Side-chain preferences of a minibinder against a Bacillota GNAT acetyltransferase

The binder covered a broad surface of its target, an acetyltransferase (GNAT) domain-containing protein from Bacillota. This surface comprised the edge of a β-sheet near the N-terminus, the helix beside it and the neighbouring loops. The starting design, a minibinder of 84 residues, paired its first strand with that edge and laid a long loop across the adjoining region.

Target sequence: MVGSRIIGSVRAYEENNTCKVGKLIVHPDYENKGIATRLMSELEARFQHCKRYELYTGFKSERNLYLYDKLGYRKFKTIEVHDHLSFVYLEKYR

Starting binder sequence: MSEEEEIIKLEEELFKKLPKKGKVHSFDLDPKKGYGMWILLGENGELVIFPPVKKMSKKQKKKVRKFIKKNAKIVEKYPVKVEQ

Nothing described here was measured; every structure and every effect on binding was computed. Each step altered the best design so far, called the template, and was judged against it.

Step 1 changed binder Ile39 to Met. In the first strand, the isoleucine had paired its backbone with target Val10 and rested against Val10 and Leu43. For this change, the model expected binding to fall, and the template stayed. The variant could not be placed reliably on the target, so its contacts were unknown. A flexible, unbranched methionine may have supported the strand less well.

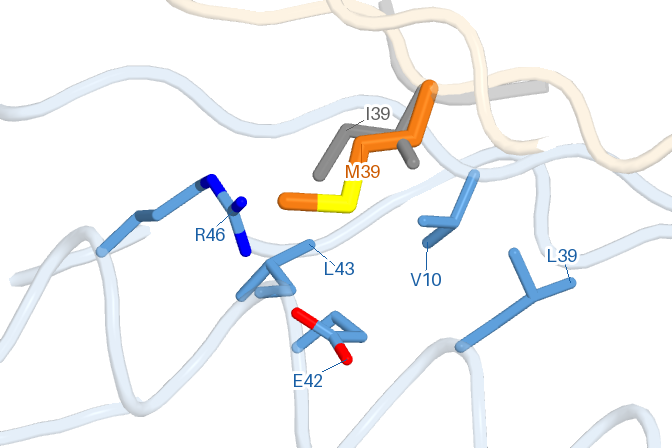
Ile39 to Met near target Val10 and Leu43, with the old side chain gray, the new one orange and target residues blue. Here and below, any dashes link polar atoms that lie close in one sampled model; the description keeps to bonds found in a majority of the models.

Step 2 combined binder Ile39 to Val with Val48 to Ala. Ile39 had lain against target Val10 and Leu43, while Val48, in the second strand, had only grazed target Met1 and Val2. Where both changes were made, predicted affinity dropped steeply, and neither was kept. Again no dependable complex emerged. Trimming two hydrophobic side chains may have left gaps in the packing, but their effects could not be separated.

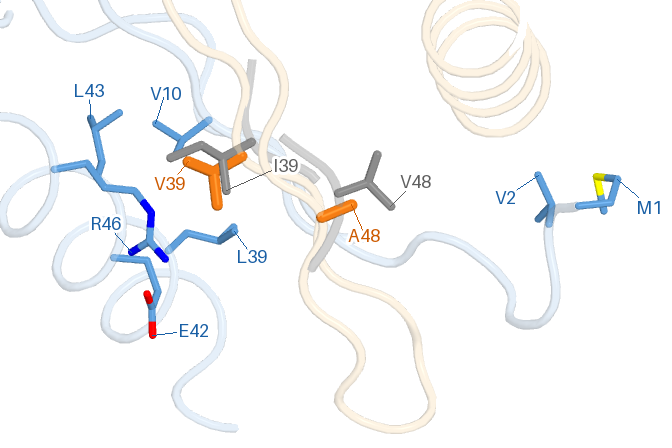
Ile39 to Val and Val48 to Ala, with target Met1, Val2, Val10 and Leu43.

Step 3 changed binder Gly22 to Phe, at a loop position with no lasting contact to the target. The predicted direction of binding was upward, and this variant became the template. The new ring lay against target Ile7, Ile25, Val26 and His27, and the flanking binder Lys21 and Lys23 reached target Pro28. The phenylalanine probably covered a largely nonpolar patch that glycine had left open.

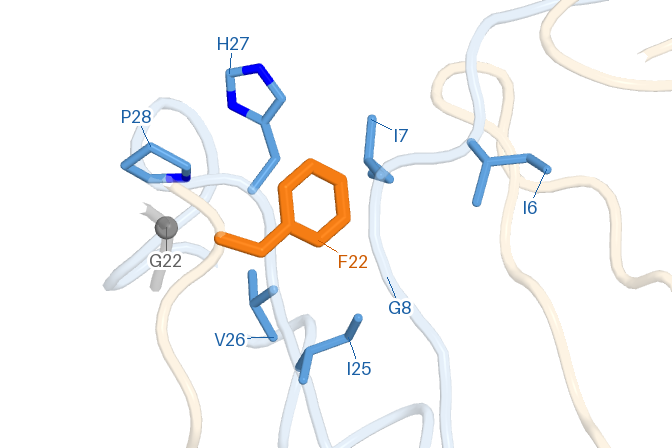
Gly22 to Phe among target Ile7, Ile25, Val26 and His27, with the old binder laid onto the new pose.

Step 4 paired binder His25 to Phe with Trp38 to Ile. The loop histidine had contacted target Leu24, Val26 and Leu67 and hydrogen-bonded to Glu31 and Asn64. The strand tryptophan had hydrogen-bonded to target Ser9 and leaned on Arg11. With these changes, the binder's modelled hold loosened greatly, and both were dropped. Phe25 added target Ala36 and Ile38 still touched Arg11, but the side-chain hydrogen bonds disappeared at both positions. The contacts did not establish which change, if either alone, was responsible.

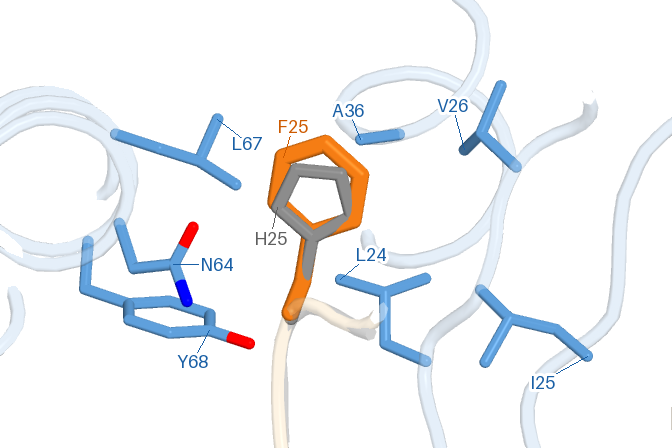
His25 to Phe beside target Leu24, Val26, Ala36 and Asn64.

Step 5 changed binder Leu47 to Met in the second strand, where leucine had touched Glu42 of the target helix. Compared with the template, it produced equivalent predicted binding and was not adopted. Methionine kept that contact and extended to target Arg38. Brushing another charged side chain presumably buried little additional nonpolar surface.

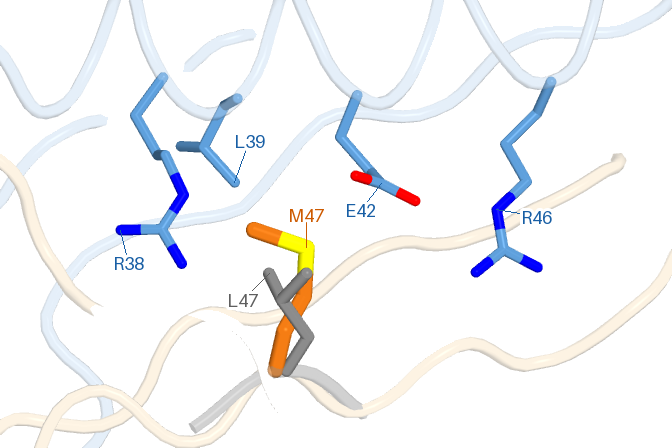
Leu47 to Met against target Arg38 and Glu42.

Step 6 joined binder His25 to Phe with Lys33 to Thr. His25 had hydrogen-bonded to target Glu31 and Asn64, and Lys33, further along the loop, had touched target Tyr13 and formed a salt bridge with Glu15. The prediction was for little effect on binding, so the template stood. Phe25 again traded its side-chain hydrogen bonds for contact with target Ala36, and Thr33 lay against target Arg11 and Tyr13. The lost polar contacts appeared dispensable, unless gains such as a salt bridge from binder Glu12 to target Arg11 offset them.

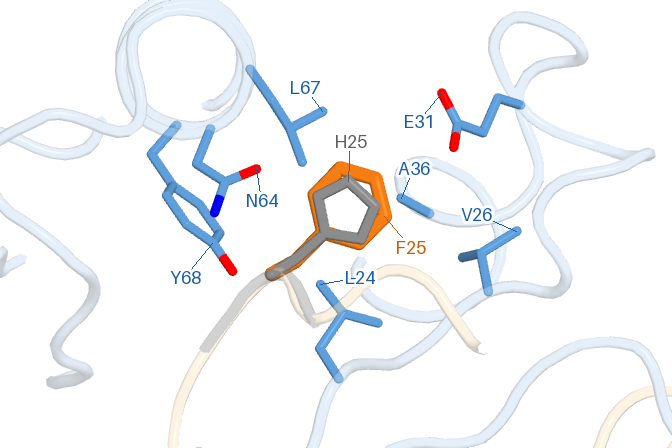
His25 to Phe with target Glu31, Ala36, Asn64 and Leu67.

Step 7 changed binder Phe15 to Tyr in the first helix, where the ring had rested on target Lys23 and Ile25. For this change, the model expected binding to hold roughly level, and Phe15 was retained. Tyrosine stayed on target Ile25 and met Arg11 in place of Lys23. Either aromatic ring seemed able to cover the isoleucine, with no evident benefit from the hydroxyl.

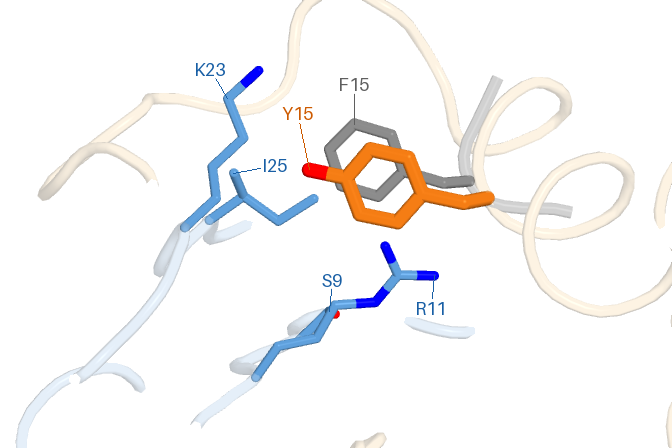
Phe15 to Tyr near target Arg11, Lys23 and Ile25.

Step 8 made two binder loop changes, Phe22 to Val and Phe27 to Ile. Phe22 had covered target Ile7, Ile25, Val26 and His27, and Phe27 had contacted target Tyr56, Thr57 and Phe87. Where the pair was introduced, predicted affinity slipped, and the template kept both rings. Val22 made no persistent contact, and Ile27 lost target Thr57 and a backbone hydrogen bond with Tyr56. The smaller side chains probably filled these sites less well, though neither was tested alone.

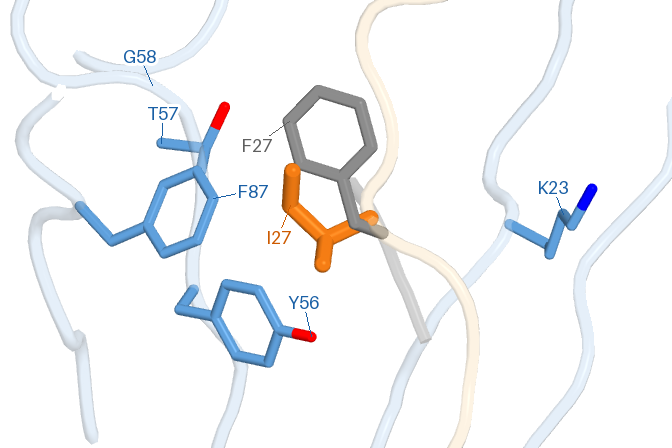
Phe27 to Ile beside target Tyr56, Thr57 and Phe87.

Step 9 changed binder Trp38 to Asp, replacing the ring that had hydrogen-bonded to target Ser9 and lain against Arg11. Predicted binding moved in neither direction to any clear degree, and the template remained. Aspartate formed a salt bridge with target Arg11, while binder Phe15 reached target Ser9. Charge pairing may have made up for the lost contacts, suggesting that a large ring was not required here.

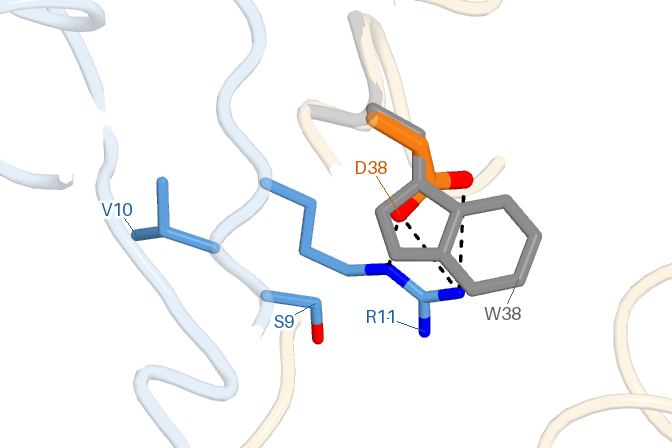
Trp38 to Asp with target Ser9, Val10 and Arg11.

Step 10 changed binder Glu43 to Asp in the loop between the strands. Glutamate had formed a salt bridge with target Arg5, hydrogen-bonded to Tyr30 and touched Ile7. With the shorter acid, the modelled hold was essentially unchanged, and it was not carried forward. Aspartate gave up those interactions but hydrogen-bonded to target Ser4 and, through its backbone, to Val2 and Arg5. One set of polar contacts apparently substituted for another.

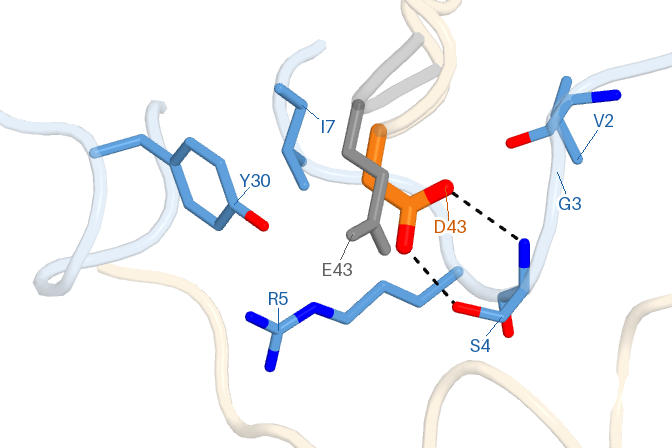
Glu43 to Asp among target Val2, Ser4, Arg5 and Tyr30.

Step 11 changed binder Leu29 to Pro in the long loop, where leucine had contacted target Lys20, Leu55 and Tyr56. Compared with the template, this produced tighter predicted binding, and it was adopted. Proline sat against target Tyr13 and Lys20. Binder Asp28 lost its salt bridge to target Lys23, while binder Glu12 gained one to target Arg11. A more compact residue may have let the loop settle better against the sheet.

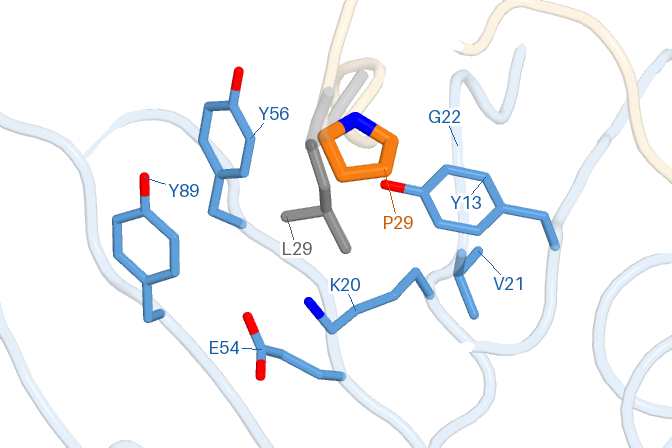
Leu29 to Pro near target Tyr13, Lys20 and Tyr56.

Step 12 changed binder Pro19 to Glu in the first helix, where proline had made no regular contact with the target. The prediction was for enhanced binding, and the variant became the template. Glutamate only skimmed target Ile25, so its direct contacts did not account for the gain. Removing proline may have relieved the helix, and an acid may have suited the positive charge of target Arg11 and Lys23.

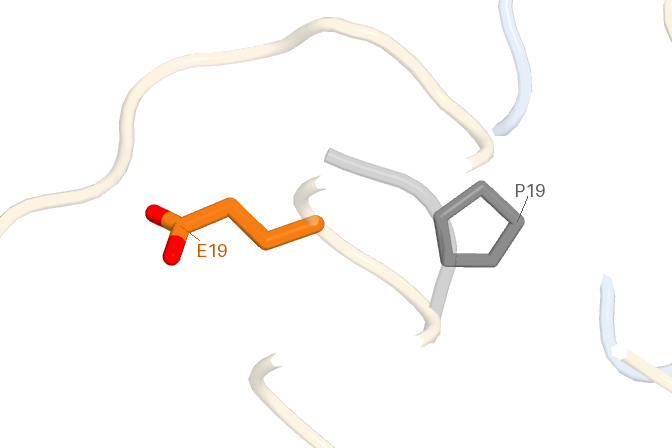
Pro19 to Glu, with no target residue near enough to be drawn.

Step 13 changed binder Pro29 to Leu. In this template, proline had touched target Tyr13, Lys20, Val21 and Gly22. For this reversal, the model expected binding to fall, and proline stayed. Leucine returned to target Lys20, Leu55 and Tyr56, while binder Asp30 left target Tyr13 and binder Gly34 lost a backbone hydrogen bond to target Arg11. The bulkier side chain seemed to displace the surrounding loop.

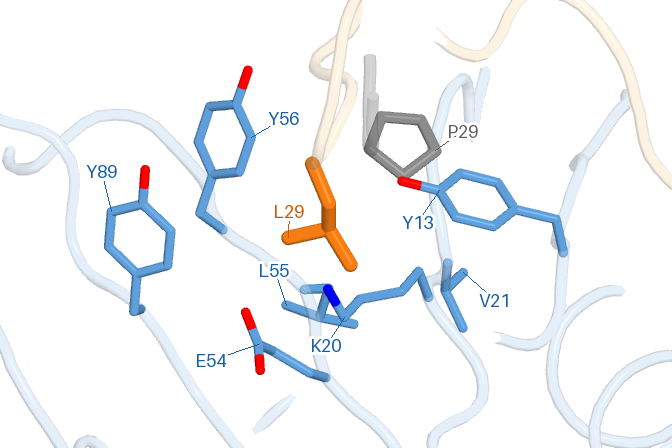
Pro29 to Leu with target Tyr13, Lys20, Leu55 and Tyr56.

Step 14 changed binder Pro29 to Ser, starting from the same contacts with target Tyr13, Lys20, Val21 and Gly22. Where serine was introduced, predicted affinity was about preserved, and the template was left alone. Serine hydrogen-bonded to the backbone of target Val21 and touched Tyr56. Taken with the leucine results, this suggested that small size mattered more than the rigidity of proline.

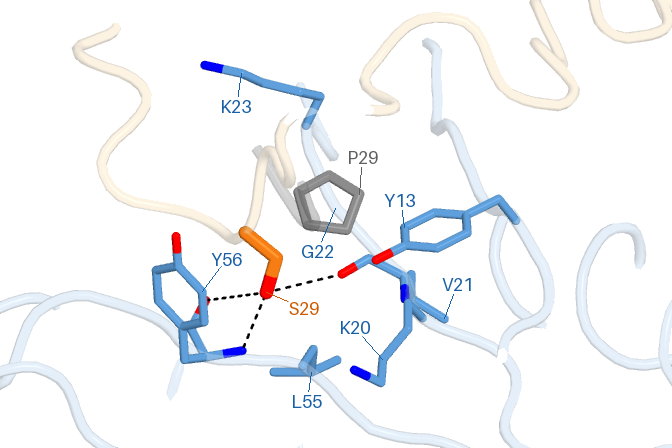
Pro29 to Ser beside target Tyr13, Val21 and Tyr56.

Step 15 combined binder Phe22 to Lys with Asn71 to Leu. Phe22 had covered target Ile7 and the stretch from Ile25 through Pro28, and Asn71, in the second helix, had touched target Ile6. With both changes, the computed hold loosened sharply, and they were discarded. Lys22 found no stable partner, whereas Leu71 still met target Ile6. Uncovering the nonpolar patch was a plausible cause, although a contribution from position 71 could not be excluded.

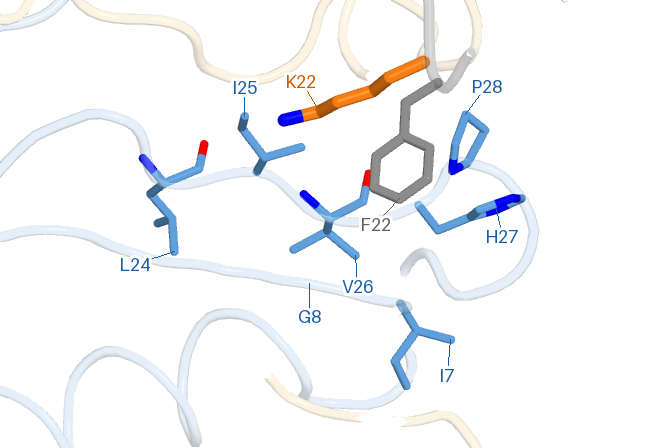
Phe22 to Lys near target Ile7, Ile25, Val26 and His27.

Step 16 paired binder Gly42 to Met with Asn71 to Gln. The glycine, ending the first strand, had made only glancing contact with target Ser4 through Ile7, and Asn71 had rested on target Ile6. Relative to the template, the pair produced tighter predicted binding, and both were carried forward. Met42 lay along target Ser4, Arg5 and Ile6, and Gln71 hydrogen-bonded to the backbone of target Ser4 and Ile6. Binder Glu19 also gained a salt bridge to target Lys23. The longer side chains probably secured the target's N-terminal loop, though their separate shares were unknown.

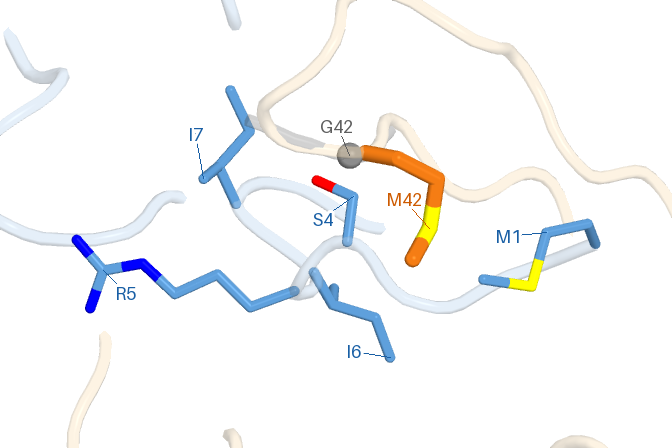
Gly42 to Met alongside target Ser4, Arg5 and Ile6.

Step 17 changed binder Met37 to Asp in the first strand. Methionine had paired its backbone with target Ala12 and contacted Arg46 and Phe47. The predicted trend in binding was about flat, and methionine was kept. Aspartate preserved these contacts and added a salt bridge to target Arg46. That attraction may have been cancelled by the cost of placing a charge beside the target's phenylalanine.

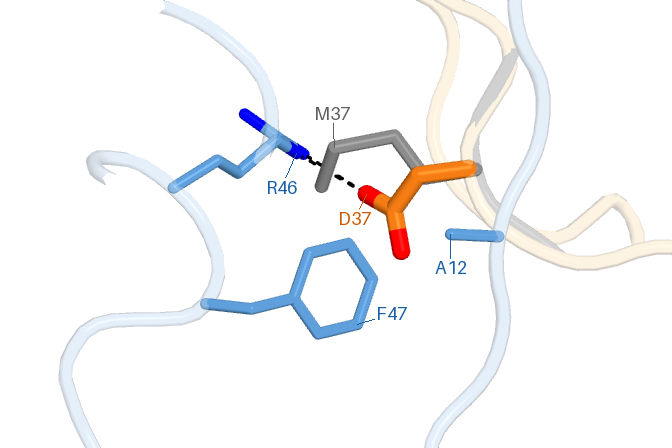
Met37 to Asp with target Ala12, Arg46 and Phe47.

Step 18 changed binder His25 to Phe alone. Histidine had sat among target Leu24, Val26 and Leu67, with hydrogen bonds to Glu31 and Asn64. With phenylalanine, the modelled hold was much the same, and the template stood. The new ring kept the packing, and its backbone remained hydrogen-bonded to target Leu24, Thr57 and Tyr68. Ring shape and backbone placement therefore seemed to matter more than the histidine's polar atoms.

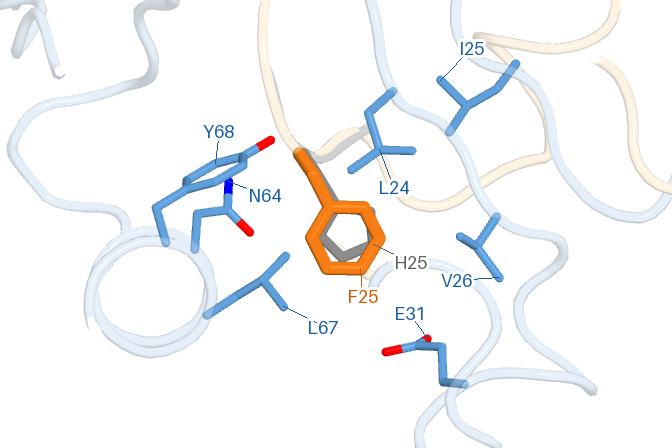
His25 to Phe among target Leu24, Val26, Glu31, Asn64 and Leu67.

Step 19 changed binder Trp38 to Ile alone, where tryptophan had hydrogen-bonded to target Ser9 and leaned on Arg11. The prediction was for enhanced binding, and the change was adopted. Isoleucine kept the contact with target Arg11, which now formed a salt bridge with binder Glu19 instead of Glu12. Binder Phe15 and Leu18 reached target Ser9 and Ile25, respectively. A smaller, β-branched residue may have suited the strand and made room for the first helix. Since the same change had accompanied His25 to Phe in the large loss at step 4, its effect appeared to depend on the surrounding sequence.

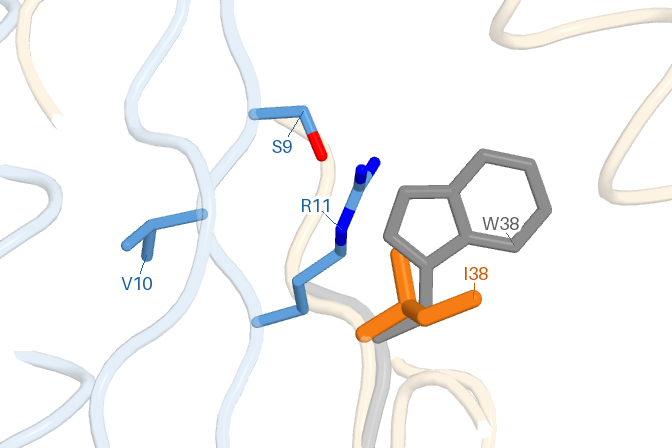
Trp38 to Ile beside target Ser9, Val10 and Arg11.

This variant was the best of the series, with a confidently modelled interface and far better predicted binding than the starting design. It carried Pro19 to Glu, Gly22 to Phe, Leu29 to Pro, Trp38 to Ile, Gly42 to Met and Asn71 to Gln.

Final binder sequence: MSEEEEIIKLEEELFKKLEKKFKVHSFDPDPKKGYGMIILLMENGELVIFPPVKKMSKKQKKKVRKFIKKQAKIVEKYPVKVEQ

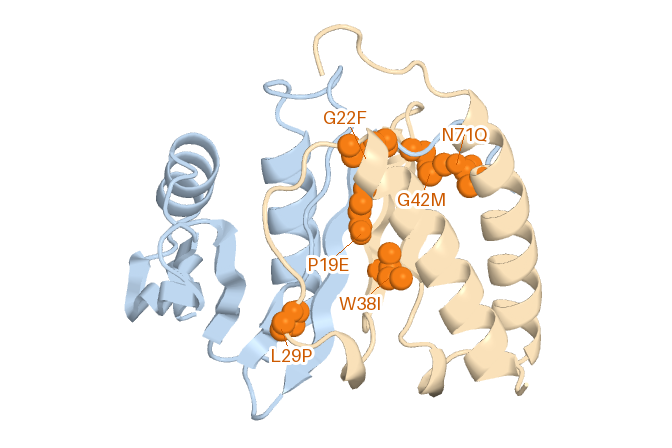
The whole final complex, with the target pale blue, the binder pale orange and side chains that differ from the start as orange spheres.

Overall, the predictions favored a binder whose strand paired with the target's sheet edge through positions 37, 39 and 41, with Ile39 against target Val10 and Leu43. In the long loop, they favored an aromatic ring at 22 over target Ile7 and Ile25, a histidine or phenylalanine ring at 25, and a compact proline or serine at 29. The best design also retained Phe27 against target Tyr56. Glutamate was preferred to proline at binder position 19, near target Arg11 and Lys23, and isoleucine to tryptophan at 38 once the other changes were present. Binder Met42 and Gln71 were favored as a pair along the target's N-terminal loop.

The predictions argued against methionine at binder position 39, leucine at 29 and glycine at 22. Valine at 39, valine or lysine at 22, and isoleucine at 27 were also disfavored, though only within paired changes, as was Phe25 combined with Ile38 in an early template. New salt bridges from aspartate at 37 or 38 brought no clear benefit. On this surface, the modelled gains came mainly with covered nonpolar patches and side chains that fitted the local space and backbone.